# A nanobody against a RelE/ParE family toxin

The target is a bacterial toxin of the RelE/ParE family, from a type II toxin-antitoxin system. The site spans two helical stretches and a strand near the N-terminus, with hydrophobic side chains lying beside acidic ones.

Target sequence: MKVVWSPLALQKLGDAAEFISLDNPVAAEHWVNEVFDKTDLLSSMPEMGRMVPELPHTNYREILFGHYRIIYSLSHEIRVLTVRSCRQILTESDV

Starting nanobody (VHH): QVQLQESGGGLVQPGGSLRLSCAASGTVTNIGTMGWYRQAPGKERELVASIDFLGRTKYAESVEGRFTISRDNVKNTLYLQMNSLKPEDTAMYYCRDERHNSWGQGTQVTVSS

The two are predicted to dock like this:
């Protein structure tokens, strides 16, 4: 099953990485690589993320990674929709 | 998990232009840093240009201002626009997915009169 990153998800990942890099640039690069490695696993384990509790009637799932939520849809392909801080309120317009 | 296929090479006169393409396929494509490398006979393979997942680019000094790397995430394709070509640019050109350490087969660029 193919894993595709939306433009929004890539932008949000970049924003998170820049925030982390203010403290430690090496940690930011490592974190980004770990996010890609974890989301690569979705190709073989598409249901490893939990259903998004705020959006229970959607096909959206999430992986929790540090202080961030990586939100994806599961259909004919896996689409990474956005990356958000766990402290942010999530609504459907945010994906 | 990533397969790369280069195209667009050929024979061109000095001052000419070529556009190389690298089609990526597989389960995960084009989400990390991608790059173009070249290798002339008897020389080591060298980085020509790279583009990260945010679209930030780097160029070898010898090609800056003449070459432009870009990517199309919808088509999963990496491009190298090469303008003002010189005989020194003659080489086999390879695309690379840095995160997966995957290489294409290469496409030959020959610049001669």
């Amino acid at each position: 099953m193919k894993v595709v990153w939306s433009p929004l998800a890539l932008q949000k990942l970049g924003d998170a990485a820049e925030f982390i890099s203010l403290d430690n640039p090496v940690a930011a690069e490592h974190w980004v690589n770990e996010v890609f490695d974890k989301t690569d696993l979705l190709s073989s384990m598409p249901e490893m993320g939990r259903m998004v509790p705020e959006l229970p009637h959607t096909n959206y799932r999430e992986i929790l990674f540090g202080h961030y939520r990586i939100i994806y849809s599961l259909s004919h392909e896996i689409r990474v929709l956005t990356v958000r801080s766990c402290r942010q309120i999530l609504t459907e317009s945010d994906v | 998990q990533v397969q790369l296929q280069e195209s667009g090479g050929g024979l061109v006169q000095p001052g000419g232009s070529l556009r190389l393409s690298c089609a990526a396929s597989g389960t995960v494509t084009n989400i990390g840093t991608m790059g173009w490398y070249r290798q002339a006979p008897g020389k080591e393979r060298e980085l020509v240009a790279s583009i990260d997942f945010l679209g930030r680019t780097k160029y070898a000094e010898s090609v800056e201002g003449r070459f432009t790397i870009s990517r199309d995430n919808v088509k999963n394709t990496l491009y190298l626009q090469m303008n003002s070509l010189k005989p020194e640019d003659t080489a086999m050109y390879y695309c690379r997915d840095e995160r997966h350490n995957s290489w294409g087969q290469g496409t030959q660029v020959t610049v001669s009169s």

All structures and binding changes here are computed predictions, not observations. Numbering is sequential along each chain, without an antibody scheme, and every swap is in the binder.

At the start, the binder's CDR1 sets Val28 against target Asp40, and Ile31 against target Trp5 and Phe36. CDR2 contributes Phe53 and Leu54, and CDR3 contributes Arg99.

## CDR2 and CDR3 against the helices

The first variant combines Leu54→Ile and His100→Tyr. Leu54 rests on target Gly14, while His100 only grazes target Asp40. The pair ranks worse than the start. No reliable pose emerges, so neither swap can be singled out, although isoleucine's branch near the backbone may fit awkwardly against the helix.

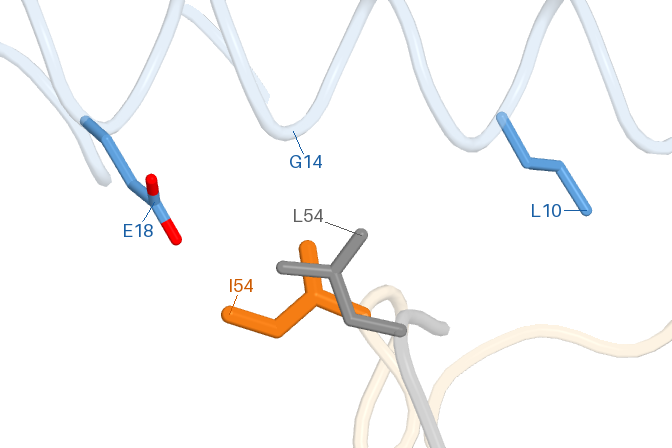
Leu54→Ile is overlaid on the earlier pose, with the old side chain gray, the new one orange, and target Leu10, Gly14 and Glu18 blue. These views use one predicted model apiece and draw its polar contacts as dashes; some don't hold up in repeat predictions, and the text doesn't count them.

Next come Phe53→Gly and Arg99→Tyr. Phe53 lies against target Leu13, Gly14, Val32 and Phe36, spanning both helices. Arg99 leans on target Phe36 and forms salt bridges with Asp37 and Asp40. Predicted binding is weaker, and the binder's placement is uncertain. Glycine offers no side chain for packing and tyrosine has no positive charge, so either loss could matter.

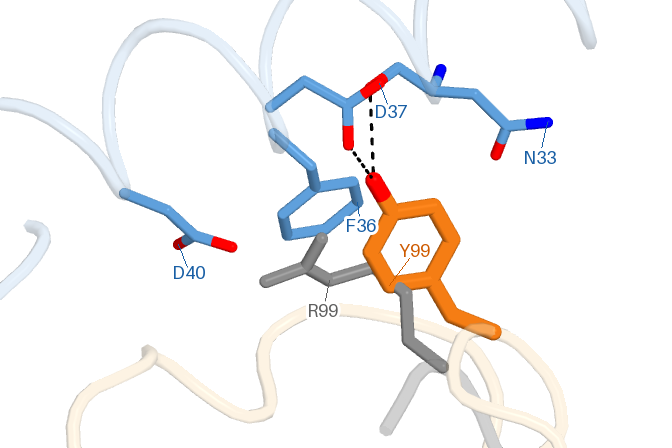
Arg99→Tyr is shown with target Asn33, Phe36, Asp37 and Asp40.

Phe53→Asn with Arg99→Ile alters the same hydrophobic contact and salt bridges. This variant scores below the start, without a dependable pose. Asparagine is probably too small and polar for the patch, and isoleucine cannot pair with aspartate, but the two effects are not separated.

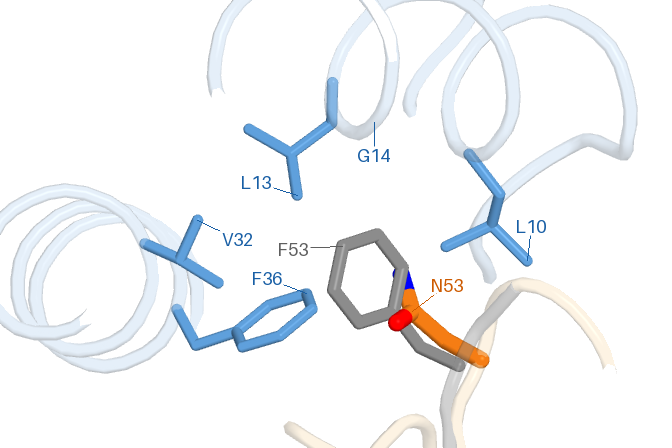
Phe53→Asn is overlaid on the earlier pose among target Leu13, Gly14, Val32 and Phe36.

Phe53→Tyr, on its own, adds a hydroxyl to the ring between the helices. Predicted affinity rises, and this becomes the running best. Tyr53 keeps the same four target partners, while binder Thr29 gains contact with target Val3. The ring seems to preserve the packing. No hydrogen bond appears for the hydroxyl, so the gain may reflect a small shift in how the binder sits.

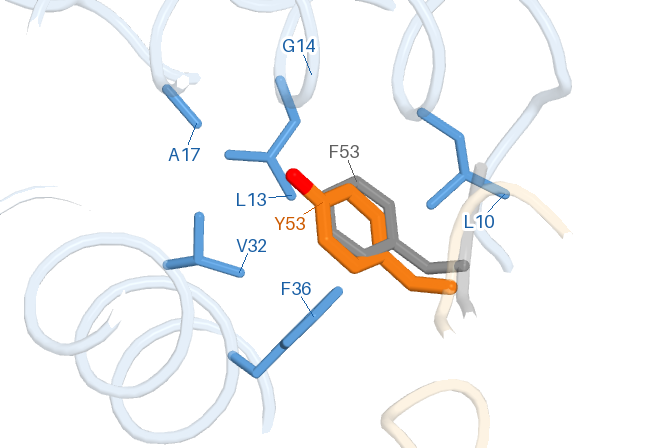
Phe53→Tyr is shown among target Leu13, Gly14, Val32 and Phe36.

With Tyr53 carried forward, Arg56→Lys changes a CDR2 residue that has no lasting contact with the target. The variant ranks far worse and cannot be placed reliably. The contacts do not explain this result.

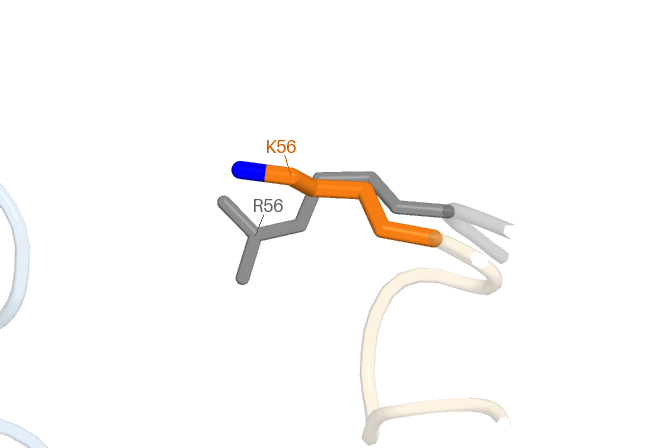
Arg56→Lys is shown with no target residue near enough to draw.

Tyr53→Leu puts a branched aliphatic side chain where the ring meets target Leu13, Gly14, Val32 and Phe36. Predicted affinity falls sharply, and the pose is unresolved. Hydrophobicity alone appears insufficient. Target Gly14, having no side chain, probably leaves a shallow surface that a flat ring covers better.

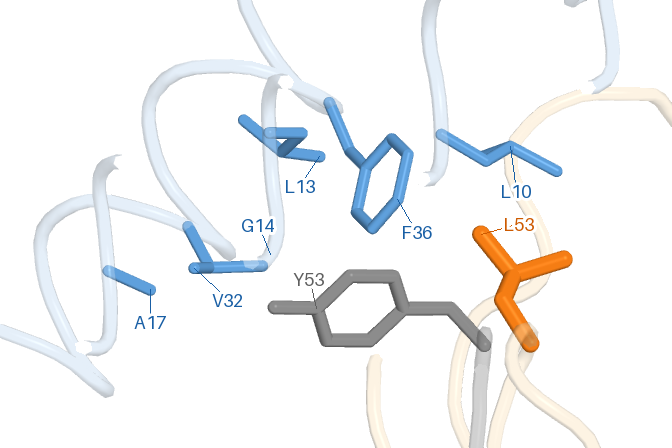
Tyr53→Leu is overlaid on the earlier pose near target Leu13, Gly14, Val32 and Phe36.

Gly32→Val and Leu54→Phe enlarge two binder residues, the first brushing target Phe36 and the second resting on target Gly14. Together they are expected to hurt greatly. No trustworthy pose is available. Crowding is plausible at either position, and valine may also restrict a CDR1 backbone shape that glycine allows.

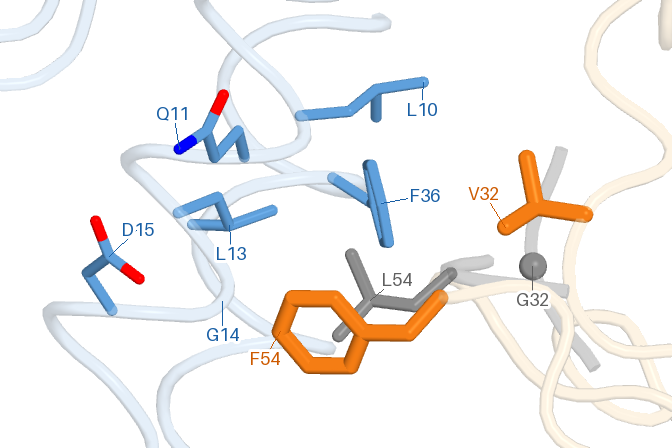
Leu54→Phe and Gly32→Val are overlaid on the earlier pose beside target Leu10, Gln11, Gly14 and Phe36.

## The strand edge and the hydrophobic patch

Thr29→Asp changes a CDR1 residue that, in the running best, touches target Val3 and hydrogen-bonds to target Asp40. Predicted binding is about the same, and Thr29 stays. In the variant, Asp29 and binder Thr27 both form backbone-to-backbone hydrogen bonds with target Val3, and Asp29 also bonds to the backbone of target Trp5. These bonds along the strand may simply offset the contacts given up.

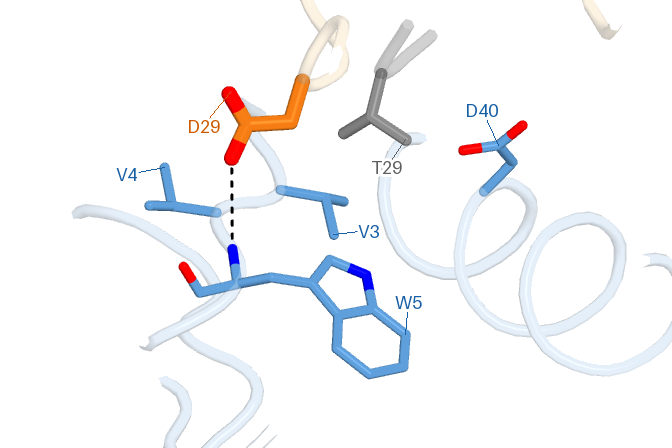
Thr29→Asp is shown beside target Val3, Val4, Trp5 and Asp40.

Tyr53→Gln exchanges the ring spanning the target's helices for a flexible amide. It scores far below the running best, with no settled pose. Glutamine can hydrogen-bond as tyrosine can, but likely lacks the broad nonpolar face this patch favors.

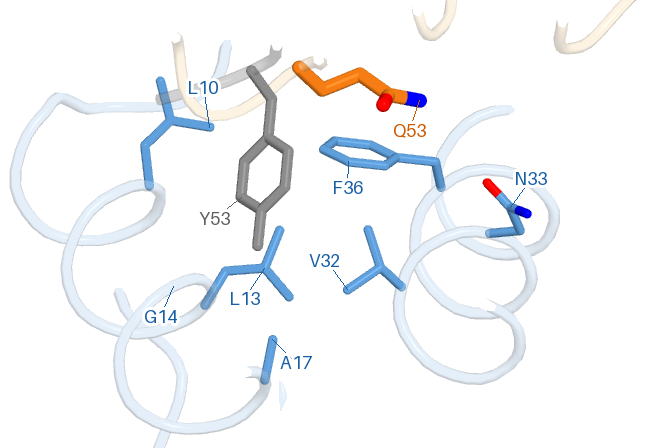
Tyr53→Gln is shown among target Leu13, Gly14, Val32 and Phe36.

Another variant pairs Thr29→Ile with Tyr53→Leu. The threonine contacts target Val3 and Asp40, and the tyrosine covers the hydrophobic patch. Predicted binding is much weaker, and the new contacts cannot be assigned. Leu53 produces a large drop by itself, so this says little about Ile29.

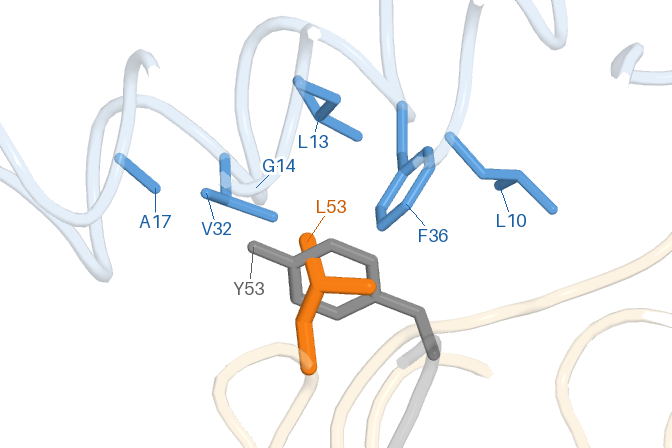
Tyr53→Leu is shown with target Leu10, Leu13, Val32 and Phe36.

## The acidic patch and its neighbors

Gly55→Asp and His100→Arg come together. Gly55 in CDR2 makes no consistent target contact, and His100 in CDR3 just reaches target Asp40. Predicted affinity rises greatly, and both swaps join the running best. Arg100 forms a salt bridge with target Asp40, while Asp55 has no steady partner. Binder Thr29 trades its packing on target Val3 for a hydrogen bond to that residue's backbone. Arginine's length and dependable charge offer the likeliest explanation, though no variant isolates it from Asp55.

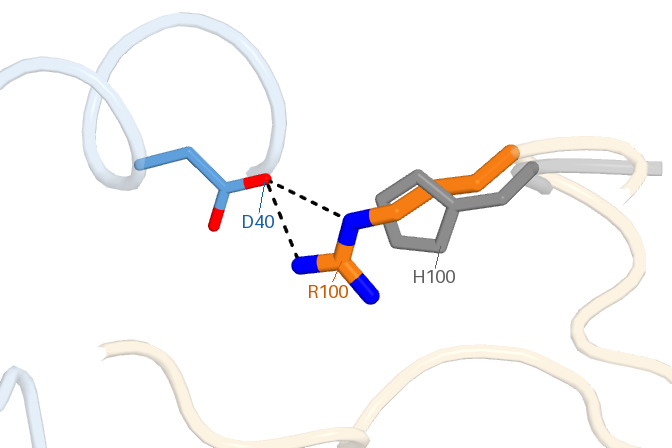
His100→Arg is shown beside target Asp40.

On this background, Arg99→Tyr is tested alone. Arg99 lies against target Asn33 and Phe36 and pairs with Asp37 and Asp40. The variant ranks far worse and yields no convincing pose. A neutral ring apparently cannot replace those salt bridges, even with binder Arg100 next door.

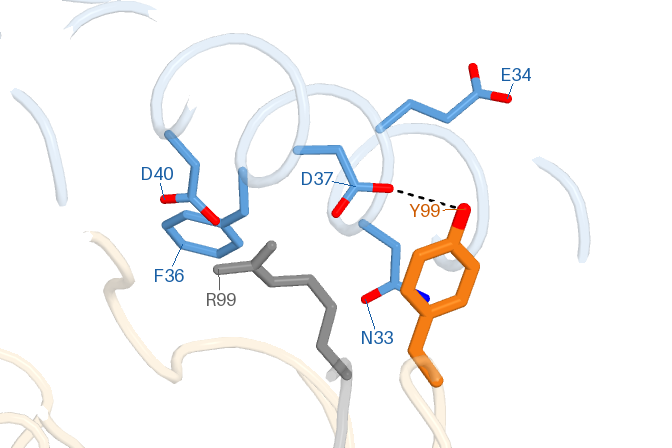
Arg99→Tyr is shown near target Asn33, Phe36, Asp37 and Asp40.

Tyr53→Arg brings a positive charge to the position touching target Leu13, Gly14, Val32 and Phe36. Predicted affinity falls steeply, leaving the pose in doubt. Although the target has acids nearby, this patch is nonpolar, and burying a charge there is probably costly.

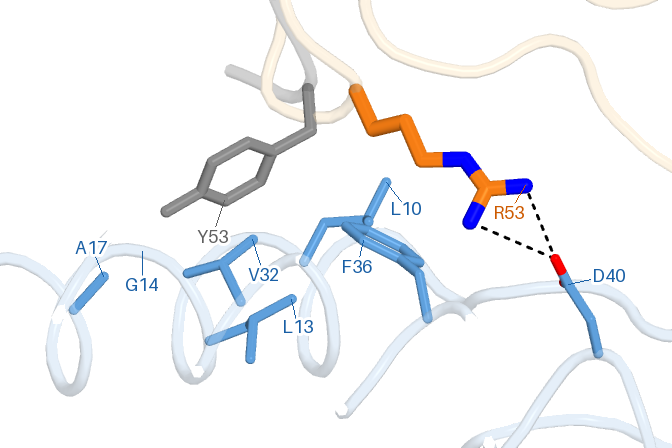
Tyr53→Arg is shown with target Leu13, Val32, Phe36 and Asp40.

## The loops around target Phe36

Asn30→Met and Ile31→Pro change adjacent CDR1 residues. Asn30 has no regular target partner, while Ile31 now touches target Leu10 and Phe36. The variant scores above the running best and replaces it. Pro31 sits against target Trp5 and Phe36, and Met30 makes no steady contact. Binder Thr27 and Thr29 gain packing on target Lys2, and Tyr53 reaches target Leu10. Proline often packs well against aromatic rings and may stiffen the loop, but Met30 could also contribute.

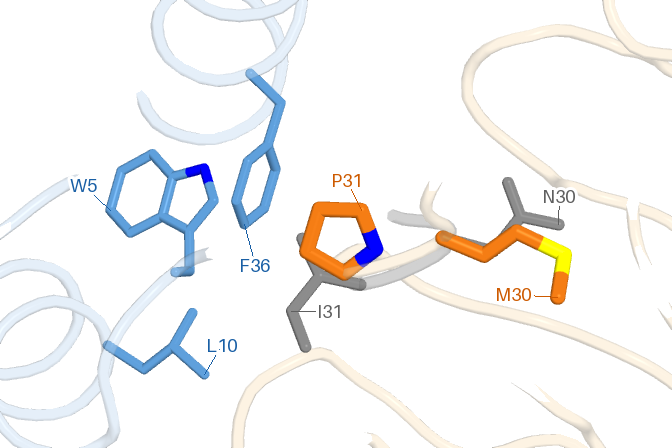
Ile31→Pro and Asn30→Met are shown with target Trp5, Leu10 and Phe36.

Tyr53→Ile comes with Arg99→Asn. Tyr53 covers target Leu10, Leu13, Gly14, Val32 and Phe36, and Arg99 engages target Asn33, Phe36, Asp37 and Asp40. Predicted binding is weaker. Ile53 retains only target Leu10 and Leu13. Asn99 hydrogen-bonds to target Asn33 and touches Phe36, but forms no salt bridges. Elsewhere, binder Pro31 gains target Leu10, binder Arg56 pairs with target Glu18, and binder Thr29 loses its packing on target Lys2. The additions seem not to compensate for reduced contact with the second helix.

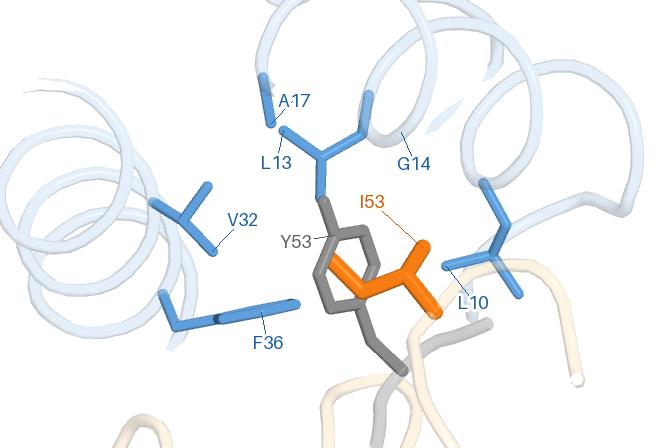
Tyr53→Ile is shown among target Leu10, Leu13, Val32 and Phe36.

Pro31→Thr and Arg99→Phe replace the proline on target Trp5 and Phe36 and the arginine bridging target Asp37 and Asp40. The combination ranks far worse, with no clear placement. Lost charge pairing would fit the other swaps at position 99, though a looser CDR1 may add to the effect.

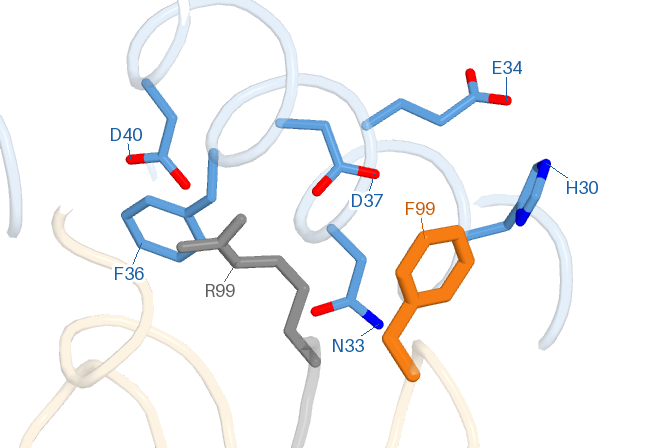
Arg99→Phe is shown beside target Asn33, Phe36, Asp37 and Asp40.

## The whole interface

The best design overall carries Asn30→Met, Ile31→Pro, Phe53→Tyr, Gly55→Asp and His100→Arg. It ranks far better than the start, and its interface is predicted with confidence.

Final sequence: QVQLQESGGGLVQPGGSLRLSCAASGTVTMPGTMGWYRQAPGKERELVASIDYLDRTKYAESVEGRFTISRDNVKNTLYLQMNSLKPEDTAMYYCRDERRNSWGQGTQVTVSS

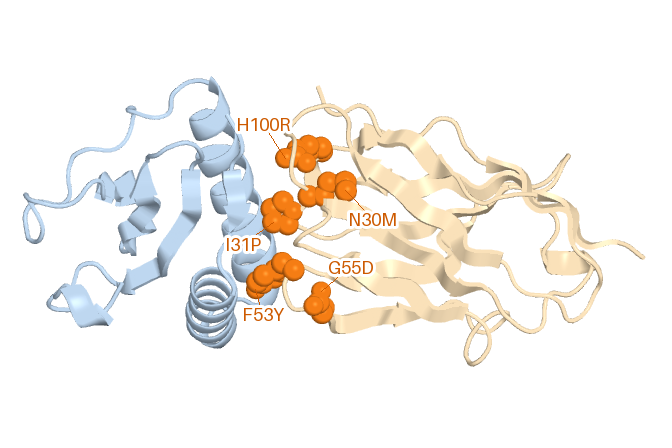
The final complex shows the target in pale blue and the binder in pale orange, with side chains that differ from the start as orange spheres.

The predictions favor an aromatic ring at binder position 53, preferably tyrosine, spanning the hydrophobic patch between the helices. They favor arginine at 99 to pair with target Asp37 and Asp40, and probably another at 100 for Asp40. In CDR1, the favored design places proline at 31 against target Trp5 and Phe36, with Thr27 and Thr29 along the target's N-terminal segment. Aspartate is tolerated at 29, while the separate value of Met30 and Asp55 is unknown.

The predictions argue against aliphatic, amide or positively charged side chains at 53, and against removing the charge at 99. They also disfavor enlarging Gly32 and Leu54 together, and replacing Arg56 with lysine, however conservative that swap looks.